The target is the DUF7674 domain-containing protein of Sediminibacterium ginsengisoli.

Target sequence: MRFNHLSIDEVFKLLTQFNSDLNKFFAQYLQQEYSDLEKERLYYLDIAEIGRFIISNIETKTHIFTNFFVQVELILSNCDTDIENLVVVGLFESLQNSSSGKVDYHTYFDKWLLPVSKDKWNRLIDQWEGQKLTRD

Starting binder: SPRAKRRLLKTVDRAMKKHRVSLGYLMGLYERFQEDKAAGRPLEEIAEEIRRQARRAGISEEDIDELIEAFKAV

Computed backbone of the complex, before any changes:
């Protein structure tokens, strides 16, 4: 683990630059969402878009998942609490939510989730299922 | 409106960061608000139900107020 303090820009670079299609997708997303220079970056929504892109590849391009989840593990092993929250609440929730109805997120990603990621992934499932809306 | 939509997105992003709540949860609150509004429920009744849910999730009263106002504006 060579990174002891990642900036938020470094996080997004690690998550997107390893794959040309993902990098192009995210660059286009940023241009569309932030072409107005006065717009504040909404990082939790931005990282959720990366999650949706990953899930769109679930049927045809899962070979990119190995490298993607290696980057995620690197980030989670070398980050502060703010970056951890961004990855867990923003990215993992997006992956779990977007995979619903396609694959079972409880087990499907086990072949790619490395140890730190797997622990936080499972803890998020418990949190997410505890937050379900009720009718009263 | 584009301005109202942007306000909603900013409020949602802030709540995710500040309170560690999921996007799915917050959009679920939004969808419930819109469904109940479309069904003709009084806005104050809908808002009070949303407040109860959001308090259980640990969202501050300030951010609950902003979420409800953003939901109304869209």
């Amino acid at each position: 683990m060579r990174f002891n303090h990642l900036s938020i820009d470094e996080v997004f670079k690690l998550l997107t630059q390893f794959n040309s299609d993902l990098n192009k997708f995210f660059a286009q997303y940023l241009q569309q969402e932030y072409s107005d220079l006065e717009k504040e970056r909404l990082y939790y929504l931005d990282i959720a878009e990366i999650g949706r892109f990953i899930i769109s590849n679930i049927e045809t391009k899962t070979h990119i998942f190995t490298n993607f989840f290696v980057q995620v593990e690197l980030i989670l092993s070398n980050c502060d609490t703010d970056i951890e929250n961004l990855v867990v609440v923003g990215l993992f929730e997006s992956l779990q939510n977007s995979s619903s109805g396609k694959v079972d997120y409880h087990t499907y990603f086990d072949k790619w989730l490395l140890p730190v990621s797997k622990d936080k992934w499972n803890r998020l499932i418990d949190q997410w299922e505890g937050q379900k809306l009720t009718r009263d | 409106s584009p301005r109202a939509k942007r306000r909603l997105l900013k409020t949602v992003d802030r709540a995710m960061k500040k309170h560690r709540v999921s996007l799915g949860y917050l959009m679920g609150l939004y969808e419930r608000f819109q469904e109940d509004k479309a069904a003709g429920r009084p806005l104050e009744e809908i808002a009070e139900e949303i407040r109860r849910q959001a308090r259980r999730a640990g969202i501050s009263e300030e951010d609950i107020d902003e979420l409800i106002e953003a939901f109304k504006a869209v």

All structures and outcomes here are computed predictions, not laboratory measurements.

Trial 1 makes Met16→Thr and Lys17→Arg in the binder's first helix. Both original residues lie against target Tyr44; Met16 also reaches target Val89, and Lys17's backbone hydrogen-bonds to target Asn85. Predicted binding is greatly weakened relative to the parent sequence, the best design so far. Only the Tyr44 contacts survive, so short, branched threonine may be unable to span this surface.

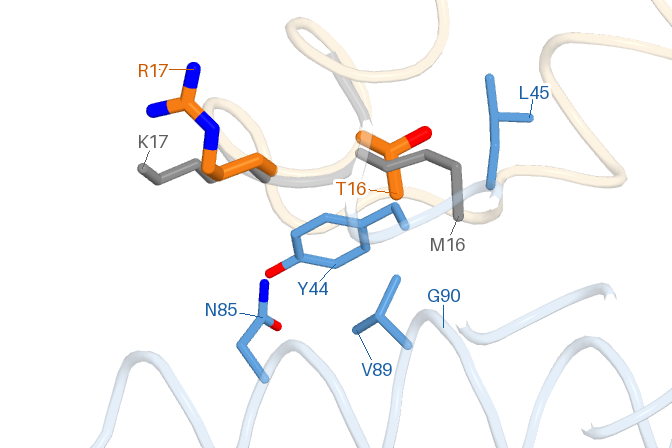
Met16→Thr and Lys17→Arg near target Tyr44, Asn85 and Val89, with old side chains gray, new ones orange and target residues blue. Here and below, any dashes link polar atoms that lie close in one sampled model; the text counts only contacts that most of the models share.

Trial 2 makes Tyr25→Phe in helix 2 and Gln53→Asn in helix 3. Tyr25 touches target Gln131 and Leu133, while Gln53 hydrogen-bonds to target Thr134. With both in place, predicted affinity is higher, and they carry forward. Those contacts persist, Asn53 adds target Leu133, and binder Val21 and Ser22 engage Gln131. The shorter amide and less polar ring may fit this loop more closely.

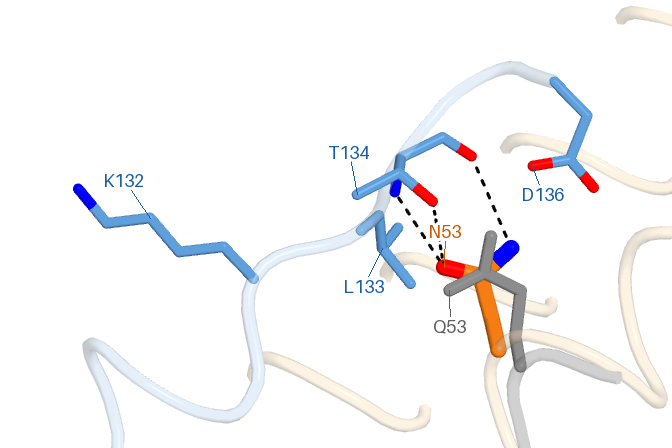
Gln53→Asn beside target Leu133 and Thr134.

Trial 3 combines Ser22→Gly, Glu31→Arg, Arg32→Ile and Arg52→Ala. On the target, Ser22 contacts Glu93 and Gln131, Arg32 lies along Leu133 to Arg135, and the binder's Arg52 pairs with Asp136; Glu31 has no lasting partner. This variant is modelled to bind more tightly and becomes the parent sequence. Gly22 only grazes the target and Arg31 and Ala52 stay free, but Ile32 and binder Glu49 rest against target Arg135. Removing Arg32's positive charge beside Arg135 plausibly helps, although no mutation is isolated.

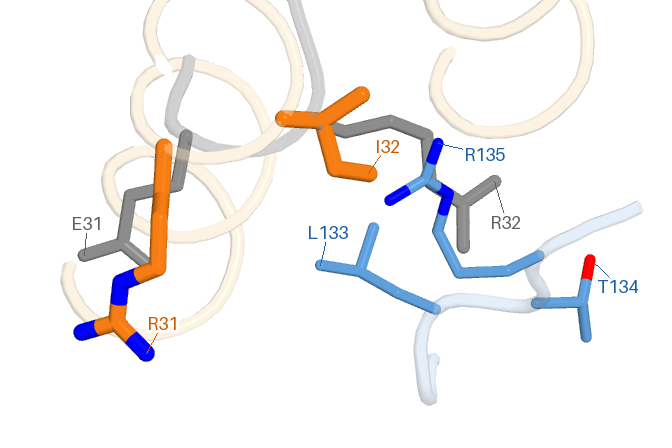
Arg32→Ile and Glu31→Arg with target Leu133, Thr134 and Arg135.

Trial 4 makes Arg6→Lys, Leu29→Val, Ile32→Val and Arg56→Lys. Arg6, in helix 1, contacts target Lys39, Glu40 and Leu42; the others meet target Leu133, Arg135 and Thr134, respectively. Carrying these, the binder is predicted to be much weaker, so the parent sequence stays. Lys6 loses its hold while the rest keep their partners. That loss, with smaller hydrophobic side chains in helix 2, could loosen the interface.

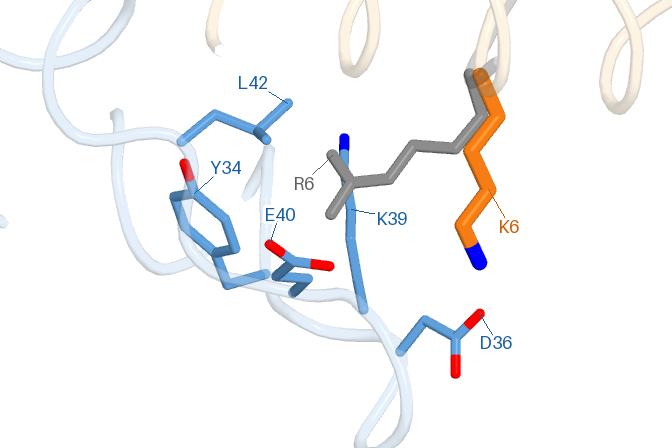
Arg6→Lys near target Lys39, Glu40 and Leu42.

Trial 5 makes Lys17→Tyr and Glu49→Gln. Lys17 touches target Tyr44, and Glu49, in helix 3, forms a salt bridge with target Arg135. Modelling suggests poorer binding, and neither is kept. Tyr17 still meets Tyr44, but neutral Gln49 hydrogen-bonds to the target's Thr134 backbone instead. The lost charge pair may matter, even though binder Glu35 now pairs with Arg135.

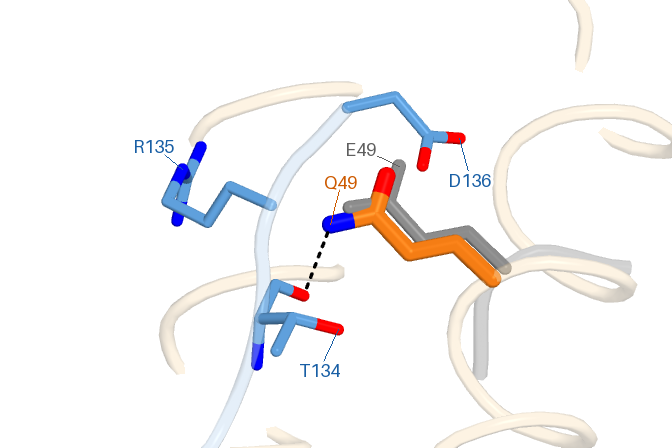
Glu49→Gln beside target Thr134, Arg135 and Asp136.

Trial 6 combines Arg20→His, Phe25→Leu, Leu29→Thr and Arg56→Gly. Arg20, in a loop, contacts target Asn85 and Gln127; Phe25 and Leu29 cover target Leu133, and Arg56 hydrogen-bonds to target Thr134. Predicted binding weakens, and the set is dropped. His20 keeps its partners, but Leu25 loses target Gln131, Thr29 scarcely reaches Leu133 and Gly56 lets go. Thinner coverage of this target loop is a likely cause.

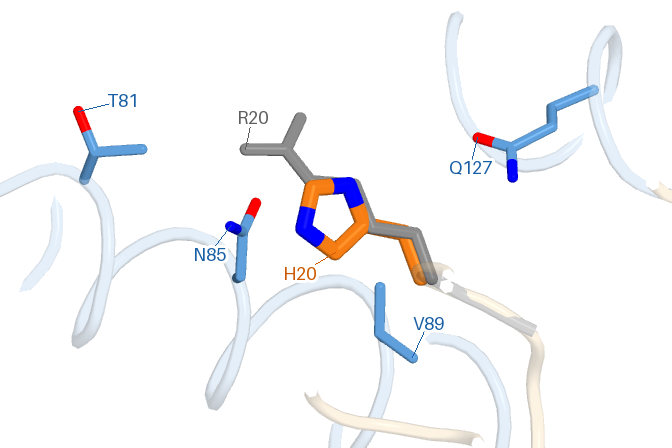
Arg20→His near target Asn85 and Gln127.

Trial 7 makes Leu9→Arg, Asp13→Lys, Arg20→His and Arg56→Lys. Leu9 touches target Leu45, and Asp13 hydrogen-bonds to the backbone of target Tyr43, Tyr44 and Leu45; the arginines sit as in trial 6. With these in the sequence, predicted affinity is far lower, and all are discarded. The binder cannot be placed reliably, so new contacts are unknown. Aspartate can accept hydrogen bonds from backbone amides and lysine cannot, while arginine is a poor match for a leucine neighbor.

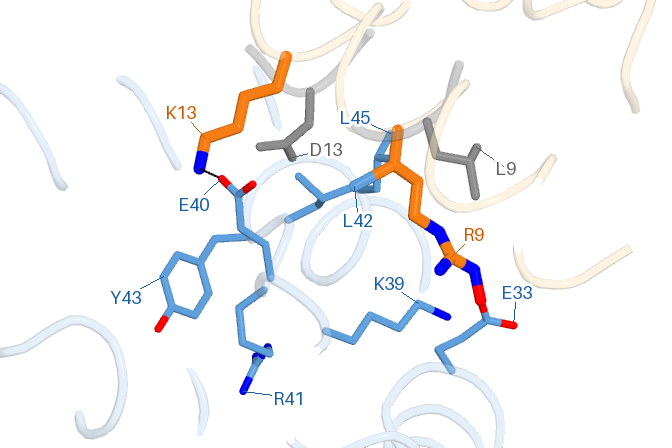
Asp13→Lys and Leu9→Arg near target Leu42, Tyr43 and Leu45.

Trial 8 makes Lys5→Arg and Ala15→Leu in helix 1, where neither residue holds a persistent target contact. The variant is predicted to bind more tightly and becomes the parent sequence. Arg5 forms a salt bridge with target Glu33, perhaps through its longer reach. Leu15 stays off the target, so contacts cannot explain any contribution it makes.

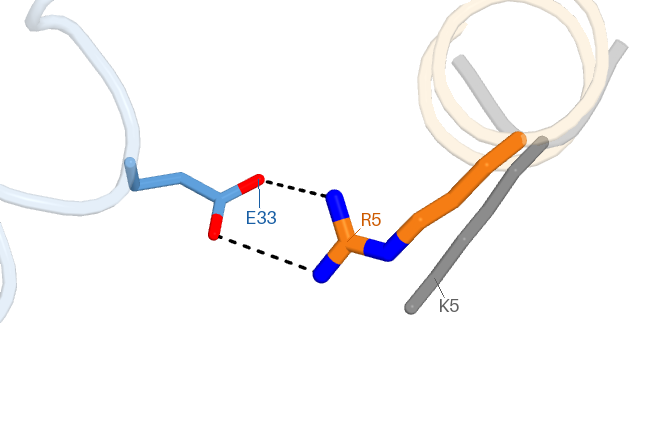
Lys5→Arg beside target Glu33.

Trial 9 makes Leu9→Met and Gly24→Tyr. Leu9 touches target Leu45, and Gly24, early in helix 2, hydrogen-bonds through its backbone to target Glu93. Carrying both, the binder is expected to be weaker than the parent sequence, which stands. The old contacts remain, and Tyr24 adds target Arg52, Asn97 and Ser98, but binder Arg5 loses its salt bridge. That loss may outweigh the added contacts.

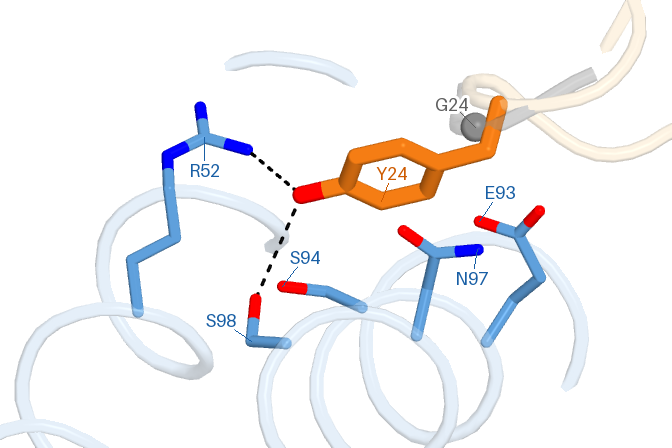
Gly24→Tyr among target Arg52, Glu93, Asn97 and Ser98.

Trial 10 makes Leu23→Phe and Leu29→Pro in helix 2. Leu23 contacts target Leu45 and Glu93, and Leu29 touches target Leu133. The prediction is much poorer binding, and both are dropped. The replacements keep those partners, yet binder Asp13, Phe25 and Glu49 lose packing. Proline probably distorts the helix, and phenylalanine may crowd its site.

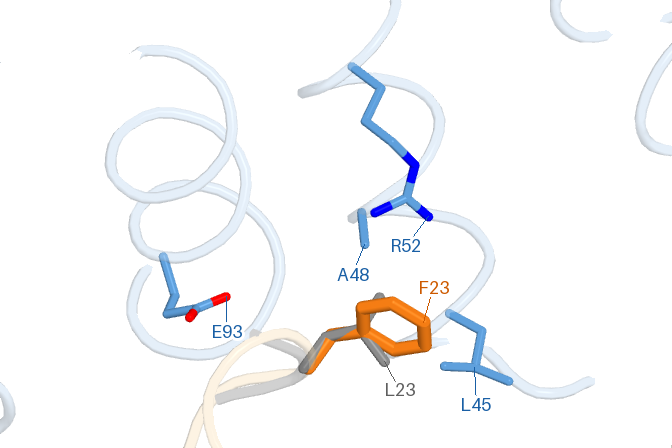
Leu23→Phe near target Leu45 and Glu93.

Trial 11 combines Leu23→Phe, Leu29→Ile, Glu49→Ala and Ala57→Val. The leucines sit as in trial 10, Glu49 pairs with target Arg135, and Ala57 grazes target Gln131. Predicted binding is sharply weakened, so the parent sequence remains. Phe23 and Ile29 keep their partners and Val57 settles against Gln131, but Ala49 cannot form the salt bridge. A second large loss with Phe23 casts suspicion on its bulk without isolating it.

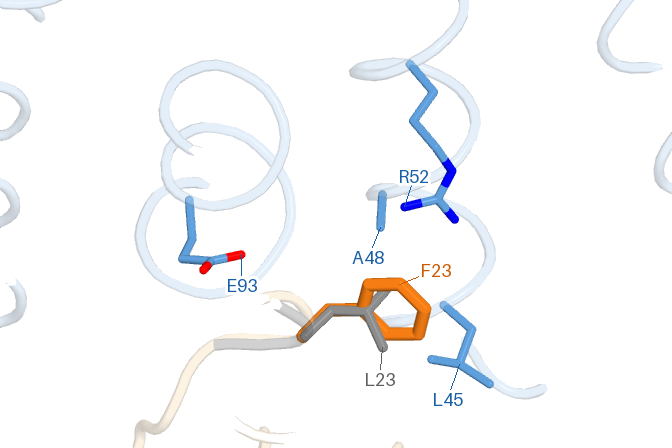
Leu23→Phe with target Leu45, Ala48, Arg52 and Glu93.

Trial 12 makes Leu9→Tyr and Val12→Ile in helix 1. Leu9 rests against target Leu45, which Val12 only brushes. With both present, computed affinity is lower, and neither is retained. Their contacts look unchanged, but binder Arg5 loses target Glu33 and binder Asp13 loses packing against target Tyr44 and Leu45. The extra bulk may nudge the helix out of position.

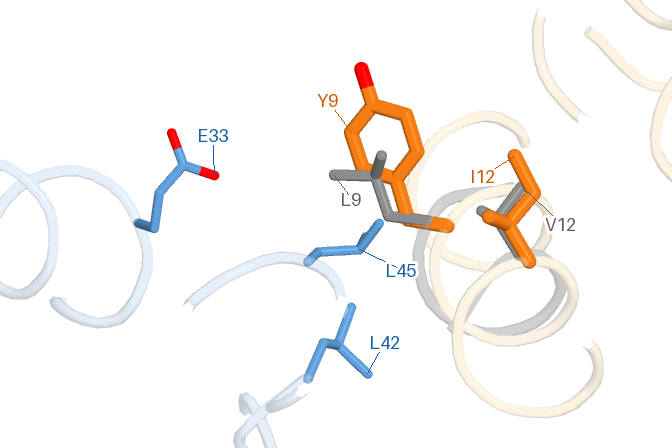
Leu9→Tyr and Val12→Ile near target Glu33, Leu42 and Leu45.

Trial 13 makes Arg6→Lys and Leu29→Gln. Arg6 now only skims target Tyr34, while Leu29 touches target Leu133. This variant is modelled to bind more loosely and is set aside. Lys6 gains target Glu33 and Glu38, but Gln29 disengages, and binder Phe25, Asn53 and Arg56 lose contacts with target Leu133 or Thr134. A polar side chain probably supports this hydrophobic patch poorly.

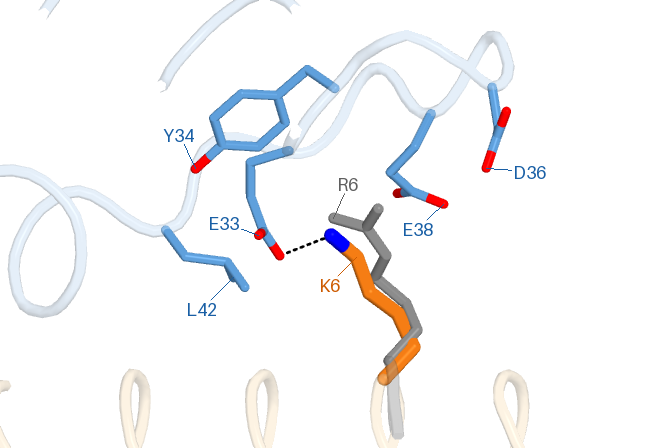
Arg6→Lys near target Glu33, Tyr34 and Glu38.

Trial 14 makes Asp13→Lys and Arg41→Lys. Asp13 holds the target backbone from Tyr43 to Leu45, and the binder's loop residue Arg41 sits near the like-charged target Arg135. Carrying these, the binder is predicted to be far weaker, and the parent sequence stays. Again no dependable binding position emerges. Asp13→Lys is the only mutation shared with trial 7, making it the likely cause.

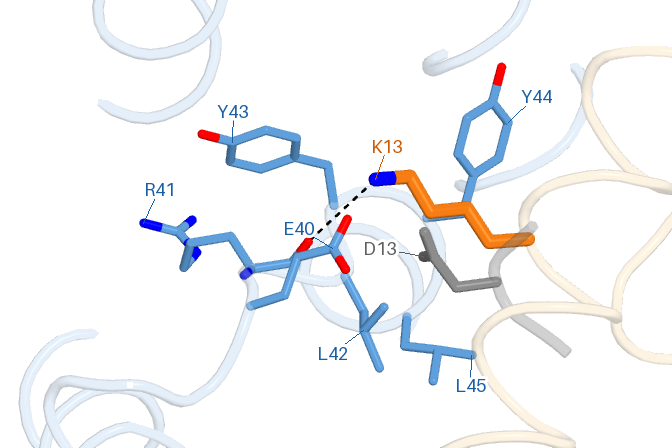
Asp13→Lys beside target Tyr43, Tyr44 and Leu45.

Trial 15 combines Arg6→Gly, Arg20→Met, Arg41→Lys and Glu49→Lys. Arg6 skims target Tyr34, Arg20 hydrogen-bonds to target Asn85 and Gln127, Arg41 neighbors target Arg135, and Glu49 pairs with it. Modelling suggests poorer binding, and none is kept. Gly6 and Lys41 make no lasting contact, Met20 trades its Asn85 hydrogen bond for contact with target Val89, and Lys49 bonds to Arg135's backbone. Losing the salt bridge at 49 may again contribute.

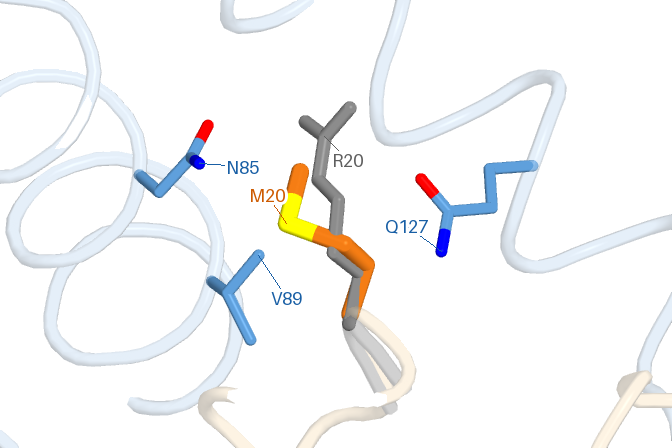
Arg20→Met near target Asn85, Val89 and Gln127.

Trial 16 makes Lys17→Tyr and Asn53→Phe. Lys17 touches target Tyr44, while Asn53 contacts target Leu133 and hydrogen-bonds to the target's Thr134 backbone. Predicted binding is greatly weakened, and both are discarded. Tyr17 keeps its partner and Phe53 spreads from target Leu133 to Arg135, but the hydrogen bonds from binder positions 53 and 56 disappear. Aromatic packing seems a poor substitute for them.

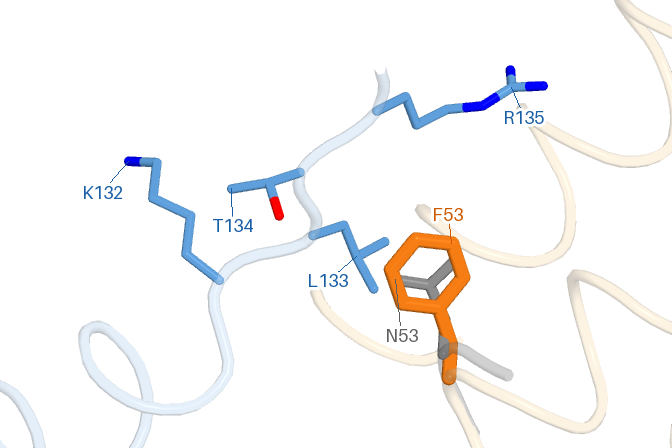
Asn53→Phe beside target Leu133, Thr134 and Arg135.

The best design comes from trial 8 and includes the mutations of trials 2 and 3. It is predicted to bind far better than the start, with a confidently modelled interface.

Final binder: SPRARRRLLKTVDRLMKKHRVGLGFLMGLYRIFQEDKAAGRPLEEIAEEIRANARRAGISEEDIDELIEAFKAV

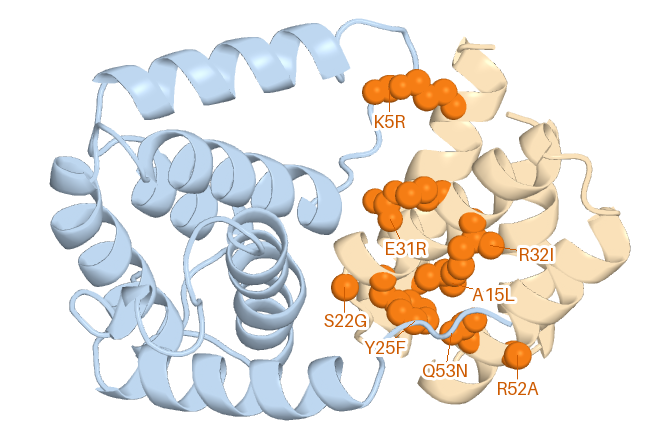
The final complex, with the target pale blue, the binder pale orange and side chains that differ from the start as orange spheres.

The predictions favor a binder with Asp13 against the target backbone from Tyr43 to Leu45, leucines at 9 and 23 beside target Leu45, and Met16 and Lys17 over target Tyr44. Binder Arg5 suits target Glu33, and binder Arg20 suits target Asn85. Along the target's Leu133 to Arg135 loop, they favor hydrophobic Phe25, Leu29 and Ile32 on the binder, hydrogen bonds from Asn53 and Arg56, and acidic Asp36 and Glu49 facing Arg135. They disfavor lysine at 13, aromatic bulk at 9, 23 or 53, smaller, polar or helix-breaking residues at 29, and loss of negative charge at 49. Every trial changes several residues, so each single-position preference remains an inference.